User: My target is eL22, a protein of the large subunit of the eukaryotic ribosome, and my binder is a nanobody.

Target sequence: MSAAAASTPVAASAAAPKVKTVAPKRIGKVQKKKPQRFIVDCSHPVEDAIIKIAELEKFFHDRIKVEGKINNLGRHIAITTDASKVTVTANDIPLSKRYLKYLTNKFLKKSQLRDYLHVVSTSPTTYELRYFKIAADEEADE

Starting nanobody: DVQLVESGGGLVQPGGSLRLSCAASESLSSKSILAWYRQGPGEQRELVAVILSKRLITYADSVKGRFTISRDNAKNMVYLLMSNLRPEDTAVYYCNRTRSDPWGQGTQVTVSS

Here is the predicted structure of the unmutated complex.
């Protein structure tokens, strides 16, 4: 059907006054390889305005290397956010969860937040930023 | 859990100043994160200011340049100095250490001519 460009272009005629819209649906139902998805959950520090989720997203965008290169995220790495979480999805390349912890800690250091927040694994695919609570808040005075 | 008690609210004219105080029932760690919030009539509670350390203070855009948060660890006190008050600053003001403490009763600030 789209091979109409192979024979004769129809576009030469005219001033057809009608415009038709086509809403193509998804293609590619065949799944080849599962993407890896990892989540960094920043709900508490975002609610307290200590972290802006867009800044963490930008930090991951700027610092994640693909094949040793920045600027190579392209179709390999997708970084998305909702209000309080950053999701990093790796297509076709390996991405380690531990690498994201390393980068998250670098972000916390750059933001001078290492004394207040630490990165906790809450599931095989999720990190959460937690305040240092009992060990930091209640024992630090003694 | 630490109890935090707010005080210092009152009626003030536009352009005036108030200092709110927040007293803690027990010693606060120097690493505690302390914040002021406010809730206007019929509105959701919103962040006003957060203090992590002398070097790490965040203000809501609506109060930048007018409000100053500080803490005195020796007295277990947190303060909010409010200057150049406007009618839209009218609210009940709350102090909280993080979301791990219950909310107190707050202190009412009313800015009216």
């Amino acid at each position: 059907m789209s091979a109409a460009a192979a024979s004769t272009p129809v576009a030469a005629s005219a001033a057809a006054p009608k415009v038709k819209t086509v809403a193509p649906k998804r293609i590619g139902k065949v799944q080849k390889k599962k993407p890896q998805r990892f989540i960094v959950d920043c709900s508490h520090p975002v609610e307290d305005a200590i972290i802006k989720i867009a800044e963490l997203e930008k930090f991951f965008h700027d610092r994640i290397k693909v094949e040793g290169k920045i600027n190579n995220l392209g179709r390999h790495i997708a970084i998305t956010t909702d209000a309080s979480k950053v999701t990093v999805t790796a297509n076709d390349i390996p991405l380690s969860k531990r690498y994201l912890k390393y980068l998250t800690n670098k972000f916390l250091k750059k933001s001078q937040l290492r004394d207040y927040l630490h990165v906790v694994s809450t599931s095989p695919t999720t990190y959460e930023l937690r305040y240092f609570k009992i060990a930091a808040d209640e024992e630090a005075d003694e | 859990d630490v109890q935090l008690v707010e005080s210092g609210g009152g009626l003030v004219q536009p352009g005036g100043s108030l200092r709110l105080s927040c007293a803690a029932s027990e010693s606060l760690s120097s690493k505690s994160i302390l914040a002021w919030y406010r809730q206007g009539p019929g509105e959701q509670r919103e962040l006003v200011a957060v203090i992590l350390s002398k070097r790490l203070i965040t203000y809501a855009d609506s109060v930048k340049g007018r409000f100053t948060i500080s803490r005195d660890n020796a007295k277990n006190m947190v303060y909010l100095l409010m200057s150049n008050l406007r009618p839209e600053d009218t609210a009940v003001y709350y102090c909280n250490r993080t979301r791990s403490d219950p909310w107190g009763q707050g202190t009412q600030v009313t800015v009216s001519s």

What is the site like?

Advisor: It combines an acidic patch, Glu47 and Asp48 near His44, with greasy and aromatic surface from Ile50, Tyr116 and Tyr131. The target's acidic tail lies alongside. Initially, the nanobody's Ile33, Val50 and Leu52 gather on target Ile50, while its Arg99 pairs with the acidic patch. Numbering is sequential along each chain, with no antibody scheme.

All structures and outcomes here are a model's predictions, plausible but unverified by measurement. Each candidate is built on the best design so far, called the reference.

User: Would I regret ordering L52F+S100G?

Advisor: Probably; predicted binding gets worse. In CDR2, Leu52 rests against target Ile50 and Tyr116, with a backbone hydrogen bond to the latter, while binder Ser100 has no lasting contact. The candidate has no reliable placement. Phenylalanine may crowd the site, or glycine may loosen CDR3.

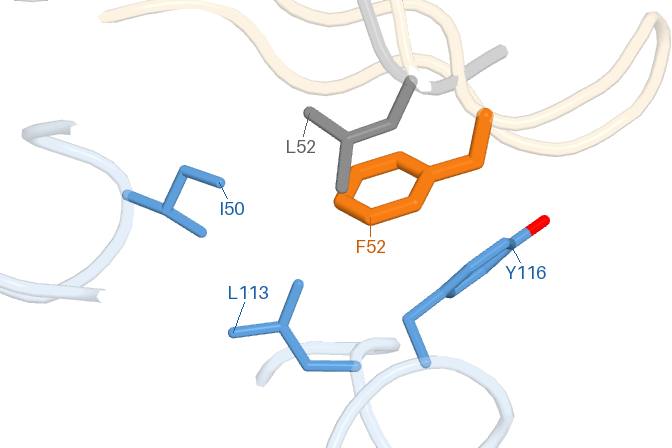
L52F is shown with the old side chain gray, the new one orange, and target Ile50, Leu113 and Tyr116 blue. Throughout, dashed lines are the polar contacts of just the one model drawn; a bond that most other predictions lack is treated as absent in the text.

User: Can I order T58S without worrying about losing binding?

Advisor: Yes, predicted binding improves. Thr58 in CDR2 only grazes target Ala49, whereas serine sits against it and hydrogen-bonds to its backbone. The pose shifts, and binder Arg99 reaches target Tyr131. Dropping the methyl may let the hydroxyl approach more closely. This becomes the reference.

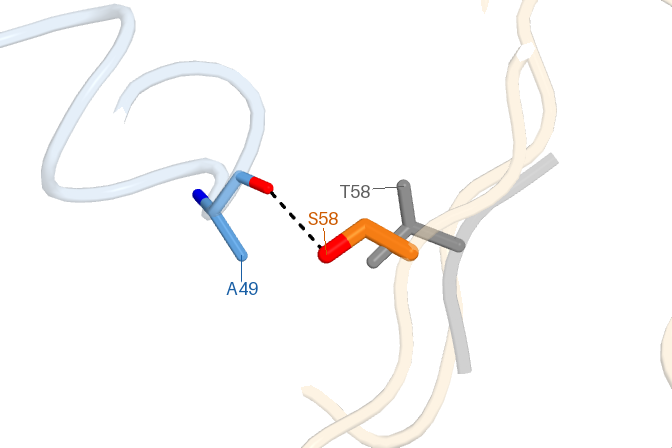
T58S is shown beside target Ala49.

User: What verdict would you give I33L+S58F?

Advisor: Very unfavourable; computed binding falls sharply, with no convincing pose. Ile33 in CDR1 spans target Ile50, Tyr116 and Tyr131, a fit that leucine's different branching could spoil. Phenylalanine also replaces the small hydroxyl facing target Ala49 with a large ring. Either could be responsible.

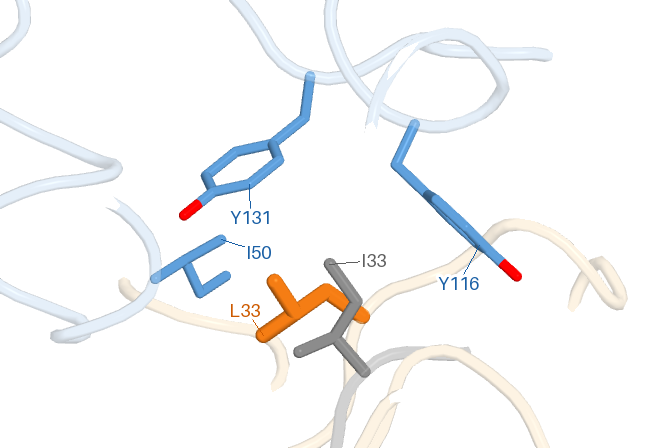
I33L is shown among target Ile50, Tyr116 and Tyr131.

User: Where does S29A+R97D land relative to the reference?

Advisor: Far below it in predicted binding, with no dependable pose. The old contacts don't explain this: Ser29 in CDR1 has no stable partner, and Arg97 in CDR3 only brushes target Ala140. Possibly the acidic tail repels the new aspartate.

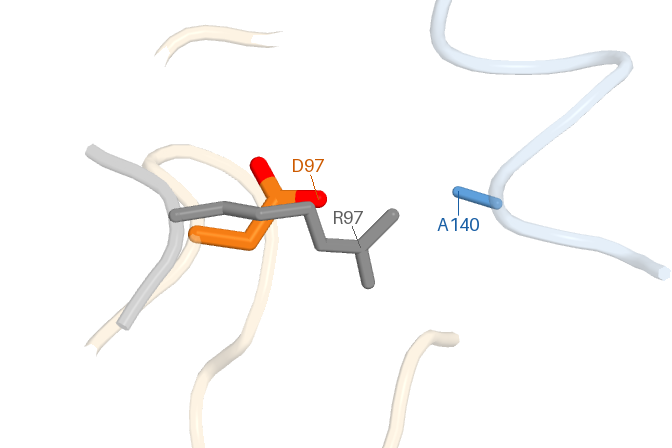
R97D is overlaid on the earlier pose, near target Ala140.

User: How does S32W+L56F affect binding strength?

Advisor: Predicted strength decreases. Ser32 in CDR1 has no regular contact, and tryptophan merely skims target Ile134 and Ala136. In CDR2, phenylalanine trades Leu56's contact with target Gln112 for Ile50 and Leu113. Binder Lys31 loses its salt bridge to target Asp115, a cost the added rings may not repay.

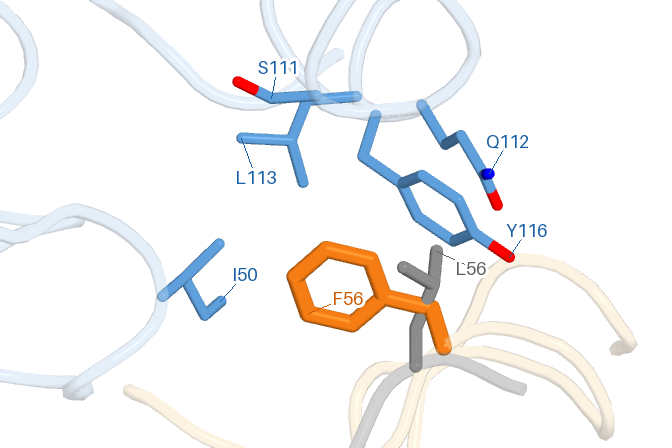
L56F is shown with target Ile50, Gln112, Leu113 and Tyr116.

User: Will the target be bound less tightly after S32G+R99Y?

Advisor: Yes, much less tightly in the model, which cannot place the candidate reliably. Arg99 in CDR3 forms salt bridges with target Glu47 and Asp48 and hydrogen-bonds to the His44 backbone. Neutral tyrosine cannot replace that charge pairing, though glycine might also unsettle CDR1.

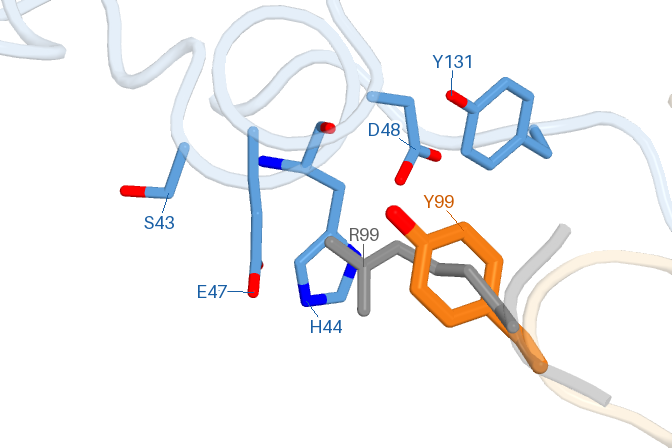
R99Y is overlaid on the earlier pose, with target His44, Glu47, Asp48 and Tyr131.

User: Is S29T+V50A something I'd regret ordering?

Advisor: Probably; predicted binding gets much worse, and the pose is uncertain. Binder Ser29 has no steady partner, but Val50 in CDR2 leans on target Ile50. Alanine may leave a hydrophobic gap there, although the paired edits prevent a firm attribution.

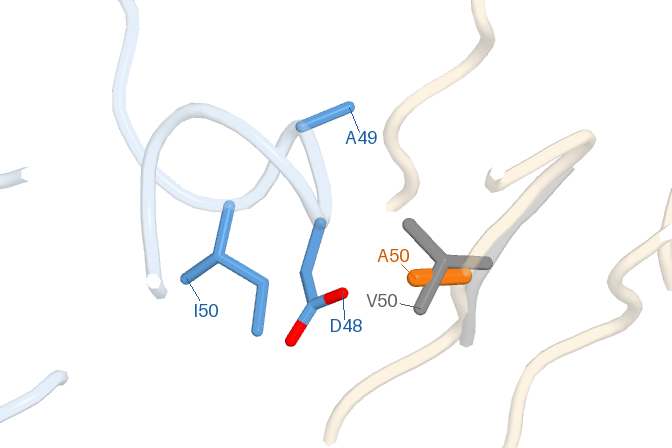
V50A is shown beside target Asp48, Ala49 and Ile50.

User: Can I order S29F+S53K+T98I without risking binding?

Advisor: Yes, binding is expected to improve. In CDR3, Ile98 keeps threonine's contact with target Asp48 and adds Tyr131. In CDR2, Lys53 lies against target Tyr116, which serine hardly reaches. Binder position 29 stays unengaged. Better coverage of the tyrosines may outweigh two losses: binder Lys31's bridge to target Asp115, and binder Ile33's contact with target Ile50. All three edits carry forward.

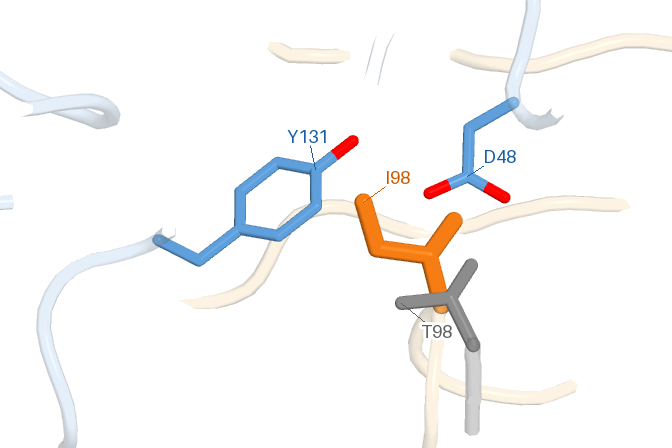
T98I is shown with target Asp48 and Tyr131.

User: What's your verdict on I98V?

Advisor: Unfavourable; modelled binding goes down. Valine still touches target Asp48 and Tyr131, and binder Ile33 even regains target Ile50, so the contacts offer no clear explanation. Isoleucine's extra carbon may fill the space better.

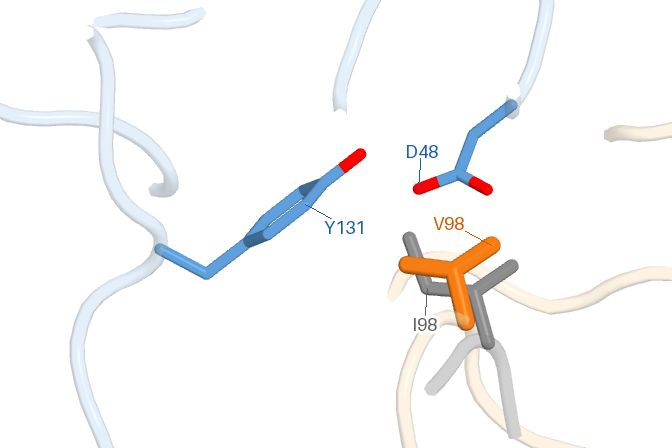
I98V is shown with target Asp48 and Tyr131.

User: Where does K31F+R99Q stand against the reference?

Advisor: Far below it, by prediction, and without a trustworthy pose. Lys31 in CDR1 currently has no firm contact, so suspicion falls on glutamine, which lacks arginine's charge for target Glu47 and Asp48. The new phenylalanine could contribute too.

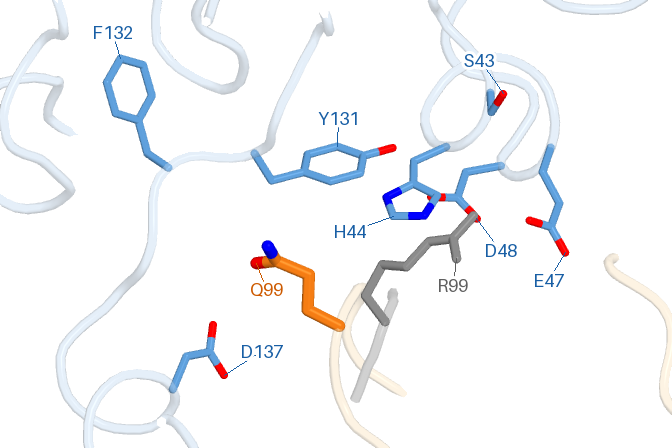
R99Q is overlaid on the earlier pose, near target His44, Glu47, Asp48 and Tyr131.

User: Identify the impact of R97K+R99Y on binding strength.

Advisor: Computed strength decreases greatly, and no clear pose emerges. Binder Arg97 now forms a salt bridge with target Asp137; lysine keeps the charge but has less reach. Tyrosine again removes the positive charge facing the acidic patch, plausibly the larger cost.

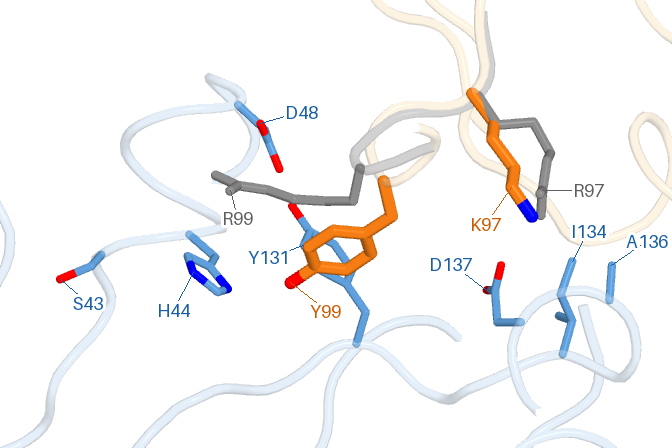
R97K+R99Y is overlaid on the earlier pose, with target His44, Asp48, Tyr131 and Asp137.

User: Will I98M loosen the hold on the target?

Advisor: Yes, predicted binding is weaker. Methionine keeps target Asp48 but loses Tyr131. Binder Arg97 also loses its bridge to target Asp137, and binder Arg99 its hydrogen bond to target His44. Together with valine's result, this suggests that both size and shape matter here.

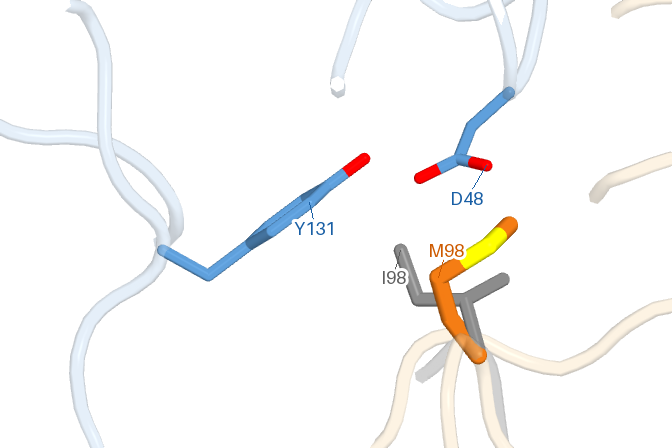
I98M is shown with target Asp48 and Tyr131.

User: Would I regret ordering I57T+D101S?

Advisor: No, predicted binding improves. Neither position, in CDR2 and CDR3 respectively, holds a target contact before or after, but binder Ile33 regains target Ile50. The benefit may be indirect, through loop shape or less negative charge near an acidic site. Both edits join the reference.

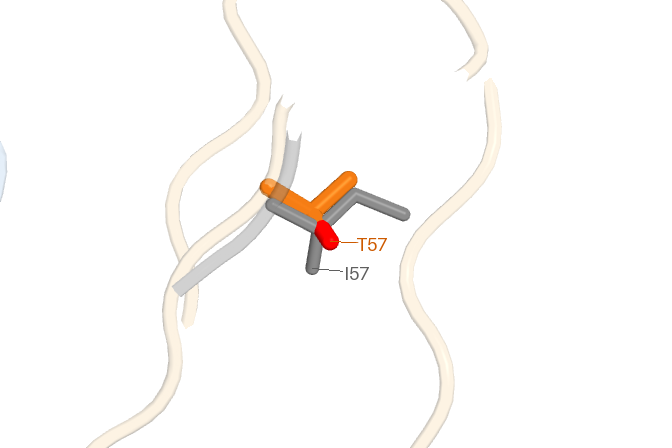
I57T is shown with no target residue close enough to draw.

User: Can I order S30P+S32K without worrying about binding?

Advisor: Yes, the model expects stronger binding. Where Ser32 only grazes target Ile134, lysine hydrogen-bonds to the target backbone at Lys133 and Ile134, lies along Ile134 and Ala135, and forms a salt bridge with Asp137. Binder Lys31 recovers target Asp115 and touches Ile134, which binder Arg97 releases. Pro30, like the serine it replaces, has no lasting contact but may stiffen CDR1. The pair carries forward.

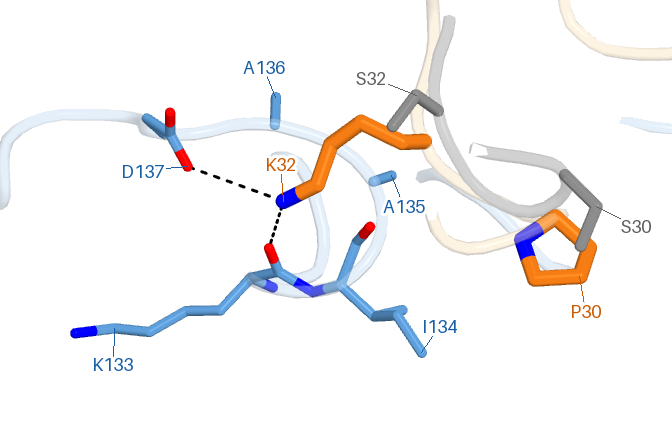
S30P+S32K is shown along target Lys133 through Asp137.

User: How would you judge K32R+R99H?

Advisor: Unfavourably; predicted binding goes down. Arg32 keeps only the bridge to target Asp137, and binder Lys31 loses its contacts. His99 touches target His44 and Tyr131 and hydrogen-bonds to Asp48, but lacks arginine's salt bridges and backbone bond. Binder Ile98 gains contact with target Asp48, apparently too little to compensate.

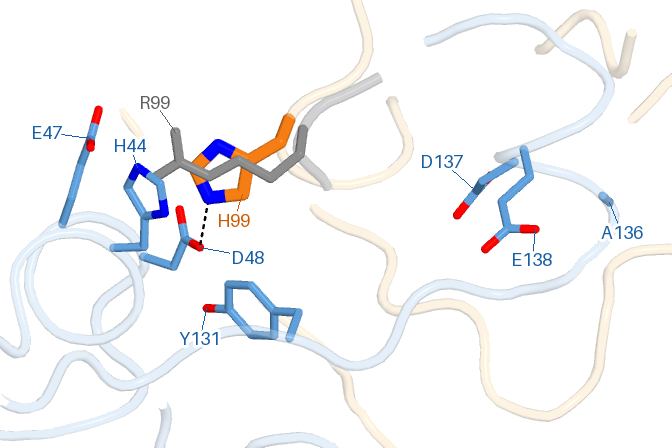
R99H is shown with target His44, Glu47, Asp48 and Tyr131.

User: Where does S58T+R97L+R99G land?

Advisor: Far below the reference in modelled binding, with no settled pose. It reverses the helpful serine edit beside target Ala49, removes a charge that just brushes target Asp137, and strips away the side chain pairing with the acidic patch. Their separate costs are unknown.

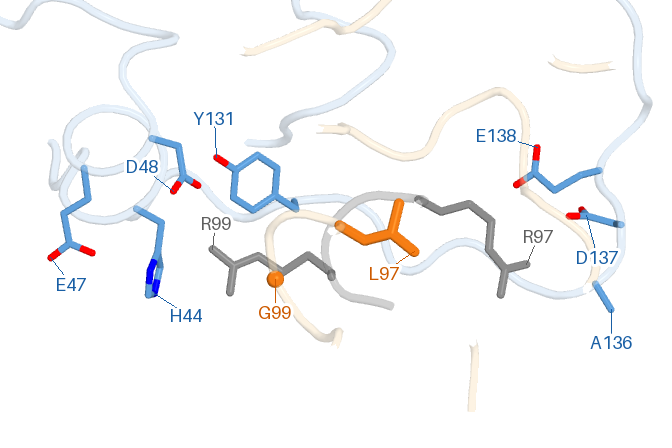
R97L+R99G is shown with target His44, Glu47, Asp48 and Asp137.

User: Which design is best overall?

Advisor: The one carrying S29F+S30P+S32K+S53K+I57T+T58S+T98I+D101S. It is predicted to bind far better than the start, with a confidently modelled interface.

Its sequence: DVQLVESGGGLVQPGGSLRLSCAASESLFPKKILAWYRQGPGEQRELVAVILKKRLTSYADSVKGRFTISRDNAKNMVYLLMSNLRPEDTAVYYCNRIRSSPWGQGTQVTVSS

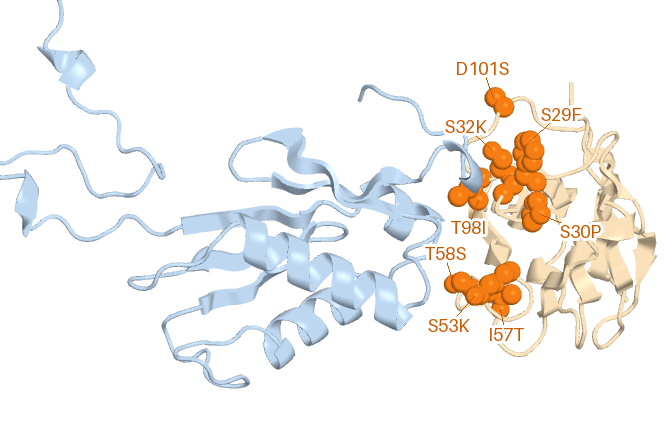
The final complex shows the target pale blue, the binder pale orange, and side chains changed from the start as orange spheres.

User: So what does this target want from a binder?

Advisor: The predictions favour positive charges around a closely fitted hydrophobic centre. Binder Arg99 serves target Glu47 and Asp48, while binder Lys31 and Lys32 meet target Asp115 and Asp137. The binder's aliphatic Ile33, Val50, Leu52 and Ile98 cover target Ile50, Tyr116 and Tyr131. Single edits give the clearest preferences: serine over threonine at binder position 58, facing the target's Ala49 backbone, and isoleucine over valine or methionine at 98.

They discourage replacing Arg99, since every candidate doing so fares worse, though always alongside other edits. With the same caution, they argue against shrinking binder Val50, reshaping its Ile33, placing an acid at 97, or adding aromatic bulk at 32, 52, 56 or 58.